# Substitutions in a helical minibinder against a Nitrospiria acyloxyacyl hydrolase

The binder covered a surface made mostly of β-strands, with loop residues at its edge, on an acyloxyacyl hydrolase from Nitrospiria. The target sequence may represent one domain of the protein. The binder was 65 residues long, with two helices joined by a loop. All structures and effects on binding described here were a model's plausible estimates, and none was measured.

Target: MMVFQGPGHTKEIELISIGTRVGINSETLGIPPTEKEDFEQYDVFAVIGLPWSWEFPSGWEIRWRLNATAGALRAAGDTGFITELSPGLSFTKPSWNLTFDLGGGWAYLSDYKFGKQDIGGPFQIIGHGGLTYHLPWHVSIGWRFHHMSDATIYGTDNRGVDLHMLELSYRF

Starting binder: MSEEERERRERRRREYRRAIEIAREFKDFDLELMEEEGVDEAAREAVRRGAELFIAALEILERGQ

Co-folded model of the target and the binder:
């Protein structure tokens, strides 16, 4: 009996993709005023497929995934090492070559003060959503909205960081 | 171990090996882009270390196959 295998909608844990992201500030619609600094993020990421998935007659597949990233967040001449870990759900329609995903989780920053903007502390909460288009040759391109904030963990209402990210990845 | 199990483990091992190669290529791509864009050395070092962390994790996963 194979202990690691379930019937039906259970898959093995697998590496789905490896990629890179470049992000820049997203002007938010928030009140009060805009972010105090212009942020950029550069990172590499991995997407790991978790066992739980659902396939529907329409052709849609929903799957749990784990996203991990590491790289740099910078603004105003200050740089922080950033690493992130976020579970999420993907919604793929293979006939459209398209995946939509939503995720949330945690980030750690080596530095959290960037010029005039203090994002509060080294541990942050992230939430993000993305659209990924699958090209031939195992290549994918994507766009992601990425929100990071301390969720008031460090007291005062610190302005978080919102990014639009462009992604390039290799699918396995 | 059954032949099916051996084949699955060998396939995963090859996938991790390929992932390590790709992670290195993306690392080099990012560092070259950042240098061309004039991004400071601290940011480039952070990306290098982040990519090397992922590569190390992938190597551990490969060895576990």
């Amino acid at each position: 009996m194979m202990v690691f295998q379930g019937p039906g909608h259970t898959k093995e844990i697998e590496l789905i993709s490896i990629g890179t992201r470049v992000g820049i500030n997203s002007e938010t619609l928030g009140i009060p005023p805009t972010e105090k600094e212009d942020f950029e993020q550069y990172d590499v990421f991995a997407v790991i497929g978790l066992p739980w998935s659902w396939e529907f007659p329409s052709g849609w597949e929903i799957r749990w995934r784990l996203n991990a990233t590491a790289g740099a967040l910078r603004a105003a001449g200050d740089t922080g090492f950033i690493t992130e870990l976020s579970p999420g759900l993907s919604f793929t329609k293979p006939s459209w070559n398209l995946t939509f995903d939503l995720g949330g989780g945690w980030a750690y920053l080596s530095d959290y003060k960037f010029g005039k903007q203090d994002i509060g502390g080294p541990f942050q909460i992230i939430g993000h959503g993305g659209l990924t288009y699958h090209l031939p040759w195992h290549v994918s391109i994507g766009w992601r909205f990425h929100h990071m904030s301390d969720a008031t963990i460090y007291g005062t209402d610190n302005r978080g960081v919102d990014l639009h990210m462009l992604e390039l990845s290799y699918r396995f | 171990m059954s032949e099916e199990e051996r084949e699955r483990r060998e396939r995963r091992r090859r996938e991790y090996r390929r992932a390590i190669e790709i992670a290195r290529e993306f690392k080099d791509f990012d560092l070259e882009l950042m240098e061309e864009e004039g991004v400071d050395e601290a940011a480039r070092e952070a990306v290098r270390r982040g990519a090397e962390l992922f590569i190390a994790a992938l190597e551990i996963l490969e060895r576990g196959q």

Initially, the binder's first helix lay along target Ile18, Thr20, Tyr170 and Phe172 and formed salt bridges with target Glu12. Its loop met target Tyr42, Arg74 and Thr79, and its second helix covered target Val44, Ala70 and Ala72. Each step altered the best design so far, called the template, and was compared with it.

## Step 1: F26Y, V39M, A43Y and R49M

Together, F26Y, V39M, A43Y and R49M were predicted to leave binding about the same, and the template was retained. In the first helix, Tyr26 kept most of the phenylalanine's contacts and hydrogen-bonded to the backbone of target Tyr170. Loop residue Met39 lost the valine's contact with target Arg74. In the second helix, Tyr43 settled against target Tyr42, Ala72 and Arg74, and Met49 against target Phe81. Gains and losses may have cancelled.

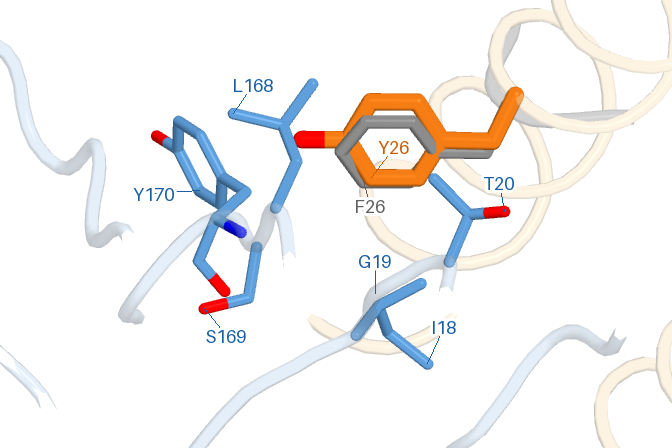
F26Y beside target Ile18, Thr20 and Tyr170, with the old side chain gray, the new one orange and target residues blue. Throughout, dashed lines are the polar contacts of just the one model drawn; only those that persist from model to model count as bonds in the text.

## Step 2: R18I

R18I, in the first helix, was predicted to be harmless but no improvement, and was set aside. The arginine had rested against target Phe172, while isoleucine reached target Tyr170 as well. Binder Phe26 lost its own contact with that tyrosine, so packing may simply have been redistributed.

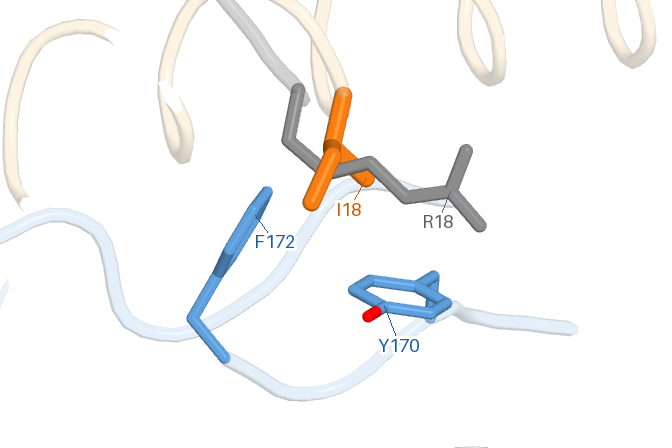
R18I with target Tyr170 and Phe172.

## Step 3: A42P

With A42P, the modelled interaction was essentially unchanged, and the template stood. Alanine had lain against target Thr79, which proline only grazed. Proline is often tolerated at the start of a helix, which may explain its acceptance early in the second one.

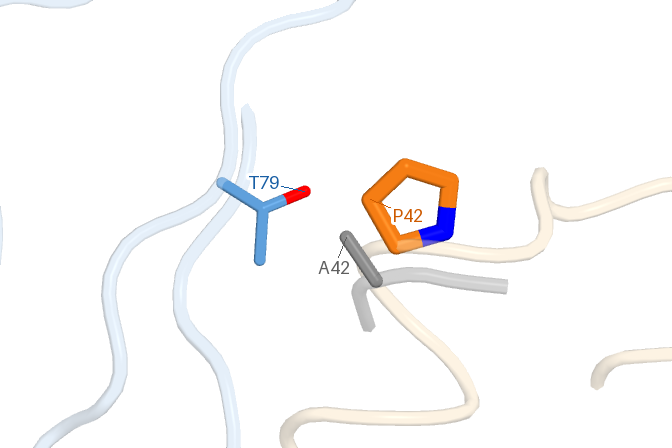
A42P next to target Thr79.

## Step 4: L33F

L33F produced a large predicted gain and became the template. The first-helix leucine had only brushed target Val22, and phenylalanine lightly touched both Val22 and target Tyr42. The larger ring may have filled space better, but such faint contacts did not account for the size of the gain.

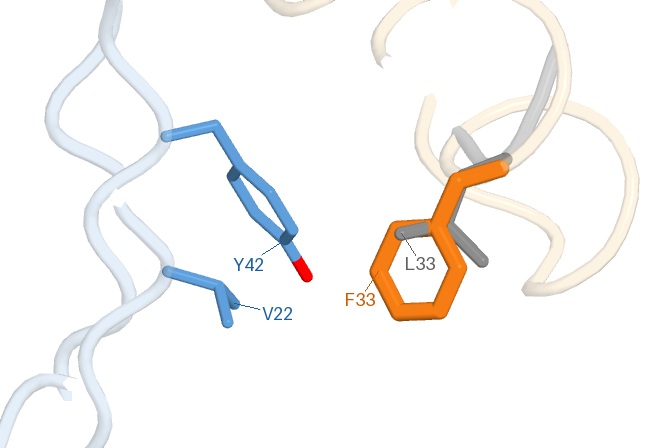
L33F with target Val22 and Tyr42.

## Step 5: G50W

G50W was predicted to impair binding severely and was discarded. Glycine in the second helix had sat just within reach of target Val44, Ala70 and Phe81. With tryptophan, the binder could not be placed reliably. The helix probably ran too close to the strands to admit so large a ring.

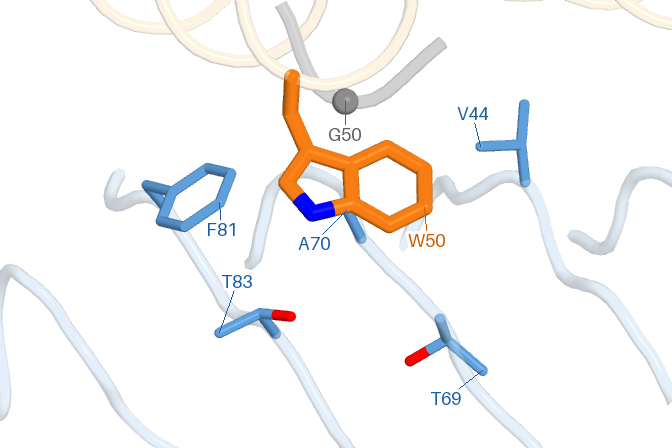
G50W among target Val44, Thr69, Ala70, Phe81 and Thr83.

## Step 6: A42I

A42I was expected to hurt binding greatly and was dropped. Isoleucine contacted target Thr79 as alanine had, while binder Leu53, farther along the second helix, lost target Phe81. The β-branched side chain might have shifted the helix, although the contacts offered little explanation for so large a loss.

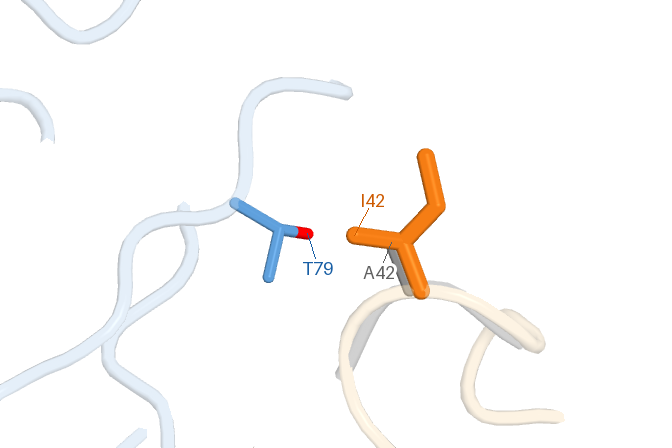
A42I beside target Thr79.

## Step 7: F29L, V39W, A46R and L58A

The combination of F29L, V39W, A46R and L58A gave a large predicted loss and was rejected. In the template, binder Ala46 had fitted against target Ala72 and Phe81, and binder Val39 against target Tyr42 and Arg74. Binder Phe29 and Leu58 had made only marginal contacts. The variant had no dependable binding geometry. Crowding by arginine or tryptophan was plausible, but no substitution could be singled out.

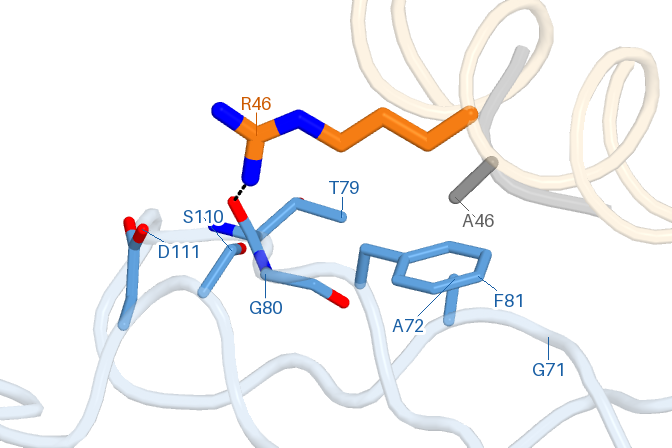
A46R near target Gly71, Ala72, Thr79 and Phe81.

## Step 8: R12I, A19I, D40E and A43L

The modelled interaction became much weaker with R12I, A19I, D40E and A43L, so none was kept. Binder Ala19 had lain against target Phe172, and loop residue Asp40 had formed a salt bridge with target Arg74 and a hydrogen bond to target Thr79. Binder Arg12 and Ala43 had touched the target only lightly. The variant's position was uncertain. Enlarging the alanines or lengthening the acid could each have disturbed the fit.

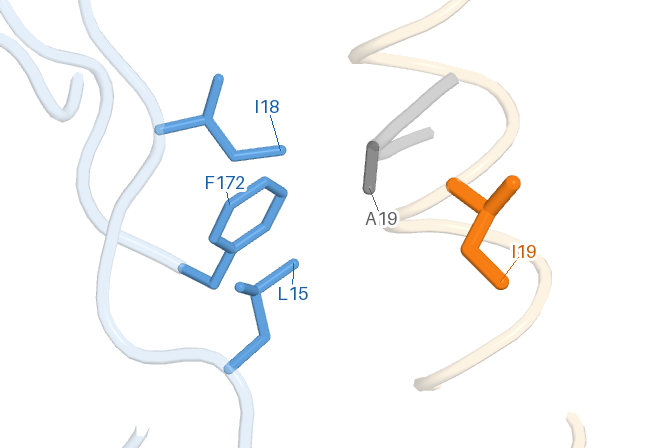
A19I near target Leu15, Ile18 and Phe172, with the variant laid onto the template's pose.

## Step 9: F26Q

F26Q was predicted to be very harmful and was not adopted. The first-helix phenylalanine had spanned target Ile18, Gly19, Thr20, Leu168, Ser169 and Tyr170, whereas glutamine merely skimmed Ile18 and Gly19. Given that tyrosine had been tolerated in step 1, this patch appeared to need a broad aromatic ring, which could lie close over the target's glycine.

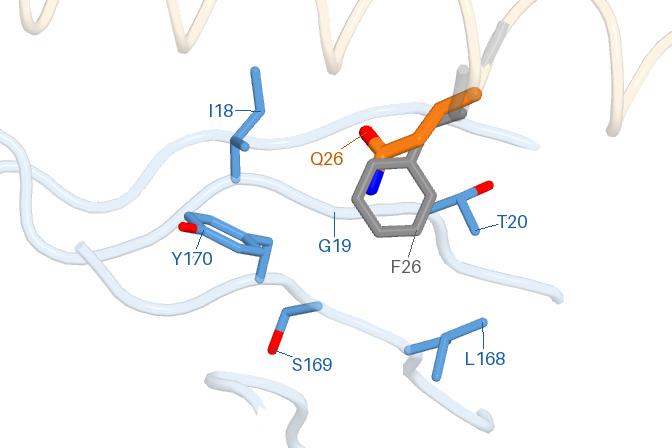
F26Q over target Ile18, Gly19, Thr20, Leu168, Ser169 and Tyr170.

## Step 10: V47F

V47F was predicted to improve binding and was carried forward. Valine in the second helix had reached only target Tyr42, while phenylalanine extended along target Tyr42, Asp43 and Val44. The first helix also gained contacts with target Leu15, Ile18 and Phe172. This wider packing apparently outweighed the loss of the Asp40 hydrogen bond and Ala42 contact to target Thr79, and of the Phe26 contact to target Tyr170.

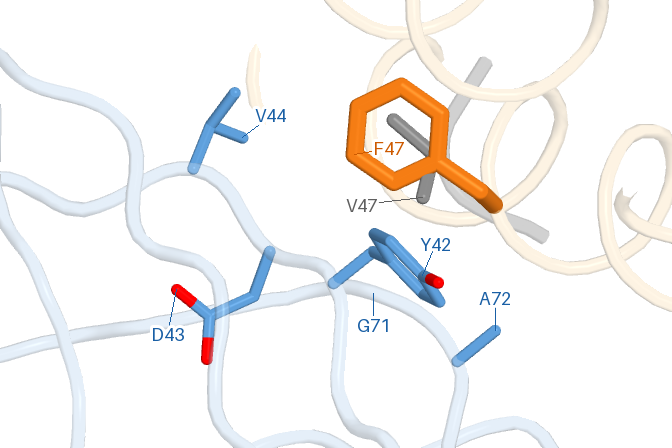
V47F with target Tyr42, Asp43, Val44, Gly71 and Ala72.

## Step 11: E15K, D30T, E37R and F54I

E15K, D30T, E37R and F54I were jointly expected to help binding, and all entered the template. In the first helix, Lys15 kept the glutamate's contact with target Phe172 and added a salt bridge to target Glu14 and a hydrogen bond to the backbone of target Leu15. Binder Thr30 preserved the aspartate's hydrogen bond to target Thr20 and also met target Tyr42. Binder Glu37 had lacked a stable partner, but Arg37 paired with target Glu40 and hydrogen-bonded to target Tyr42.

In the second helix, Ile54 kept target Val44 and Ala70 but exchanged target Ile18, Phe45 and Ala46 for Ala68 and Thr69. Better charge matching probably contributed, although this step could not apportion the credit.

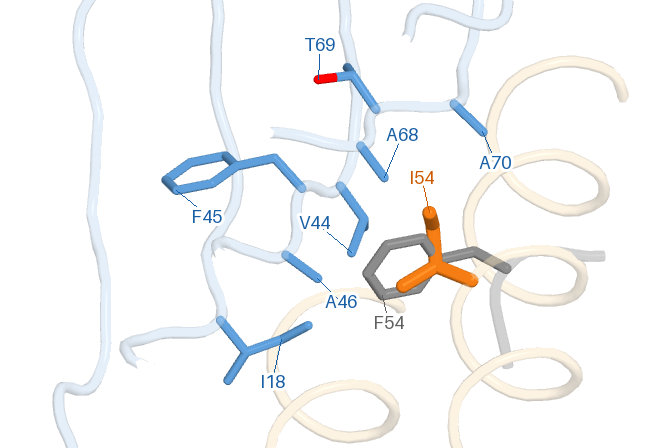
F54I among target Ile18, Val44, Phe45, Ala46, Ala68, Thr69 and Ala70.

## Step 12: R37E

Reverting one position with R37E was predicted to impair binding, so arginine stayed. Glutamate lost both the salt bridge to target Glu40 and the hydrogen bond to target Tyr42, and binder Thr30 also lost Tyr42. This isolated a contribution from Arg37, probably because a long, positive side chain suited the nearby target acid.

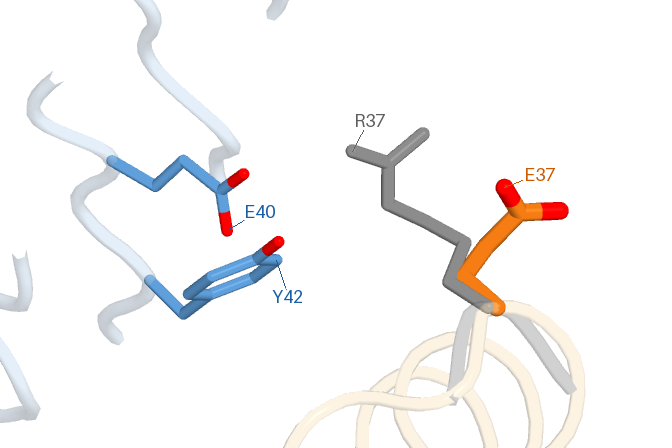
R37E facing target Glu40 and Tyr42.

## Step 13: R12K, F26V, L53F and L58N

A large predicted loss followed R12K, F26V, L53F and L58N, leaving the template in place. Binder Lys12 maintained the salt bridge to target Glu12, but Val26 retained only target Thr20 from the ring's broad footprint. In the second helix, Phe53 only grazed target Ala70, and Asn58 loosened the leucine's contact with target Leu15. Step 9 made removal of the Phe26 ring a likely cause, though it was not isolated here.

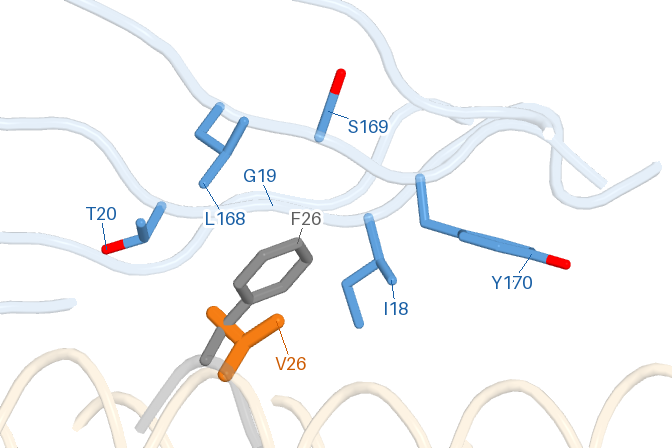
F26V over target Ile18, Gly19, Thr20, Leu168, Ser169 and Tyr170.

## Step 14: A19S

A19S was expected to hurt binding badly and was discarded. Serine in the first helix still contacted target Phe172, while binder Ala43 lost target Arg74. A hydroxyl may have been costly in these nonpolar surroundings, but the contacts alone did not explain the magnitude.

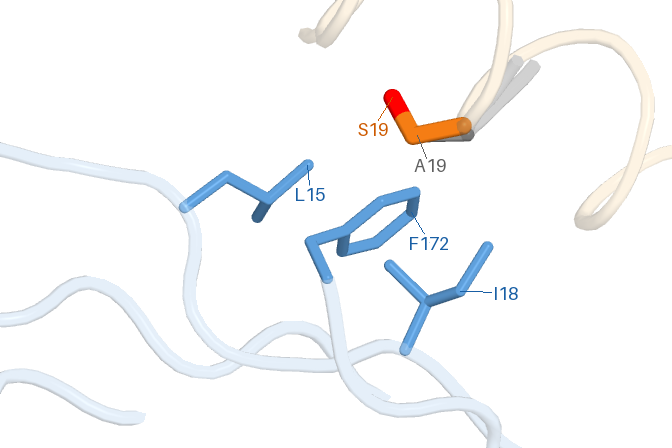
A19S near target Leu15, Ile18 and Phe172.

## Step 15: F33L

F33L was predicted to make little difference, and the template kept phenylalanine. The ring had by now settled against target Val22 and Tyr42, whereas leucine only brushed Val22. The large predicted benefit in step 4 thus seemed to depend on context, perhaps because binder Thr30, Arg37 and Phe47 now also engaged target Tyr42.

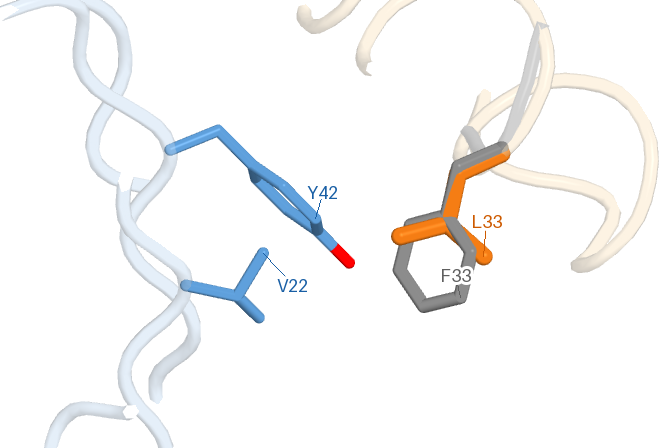
F33L with target Val22 and Tyr42.

## Step 16: A42E

The modelled interaction got neither stronger nor weaker with A42E, which was not retained. Glutamate rested against target Thr79, which alanine scarcely reached in this template, but formed no salt bridge. Since glutamate and proline were both tolerated, size alone seemed unlikely to explain the earlier result with isoleucine.

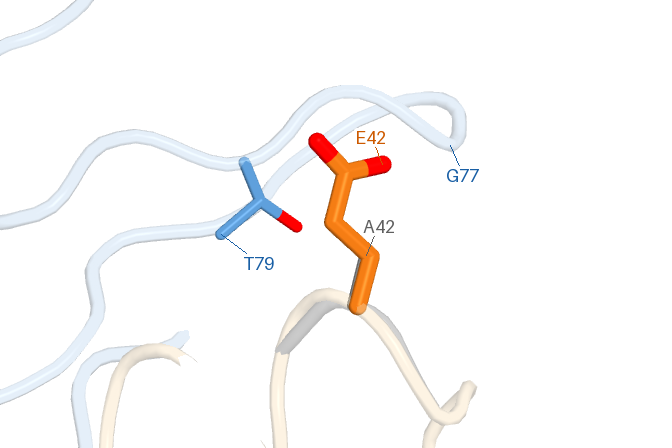
A42E beside target Gly77 and Thr79.

## Step 17: K15H, R37I, L53F and I54Y

K15H, R37I, L53F and I54Y were together predicted to be very harmful and were rejected. No trustworthy placement emerged. The substitutions removed the binder's partners for target Glu14 and Glu40, and put rings in place of Leu53 and Ile54, both near target Ala70. Lost charge pairing fitted step 12, but crowding could also have contributed.

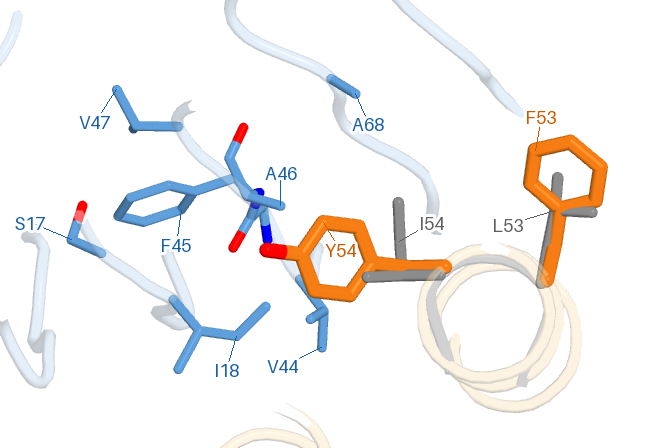
I54Y and L53F near target Ile18, Val44, Ala46 and Ala68, with the variant laid onto the template's pose.

## The best design

The template from step 11 was best overall, carrying E15K, D30T, L33F, E37R, V47F and F54I. Its interface was modelled with confidence, and it was predicted to bind far better than the starting design.

Final binder: MSEEERERRERRRRKYRRAIEIAREFKDFTLEFMEERGVDEAAREAFRRGAELIIAALEILERGQ

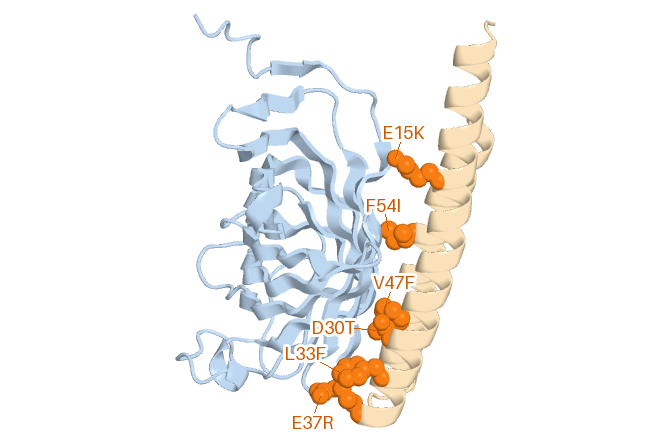
The final complex, with the target pale blue, the binder pale orange and side chains that differ from the start as orange spheres.

## What the predictions favored on this target

The predictions favored aromatic rings at binder position 26, over target Ile18, Gly19, Thr20 and Leu168, and at position 47, along target Tyr42 to Val44. Phenylalanine at binder position 33 was predicted to help initially, although leucine later served about equally well. Binder Thr30 supplied a hydrogen bond to target Thr20, and Ile54 covered target Val44 and Ala70, but neither was tested alone.

Around this packing, the favored design matched the target's charges. The clearest case was binder Arg37 opposite target Glu40. Binder Lys15 with target Glu14, binder Arg8 and Arg12 with target Glu12, and binder Asp40 with target Arg74 had less direct support.

Close approaches favored small residues, namely binder Ala19 against target Phe172, Gly50 over target Ala70 and, less certainly, Ala46 against target Ala72. The predictions argued against removing the ring at binder position 26, and against serine at 19, an acid at 37, isoleucine at 42 and a side chain as bulky as tryptophan at 50.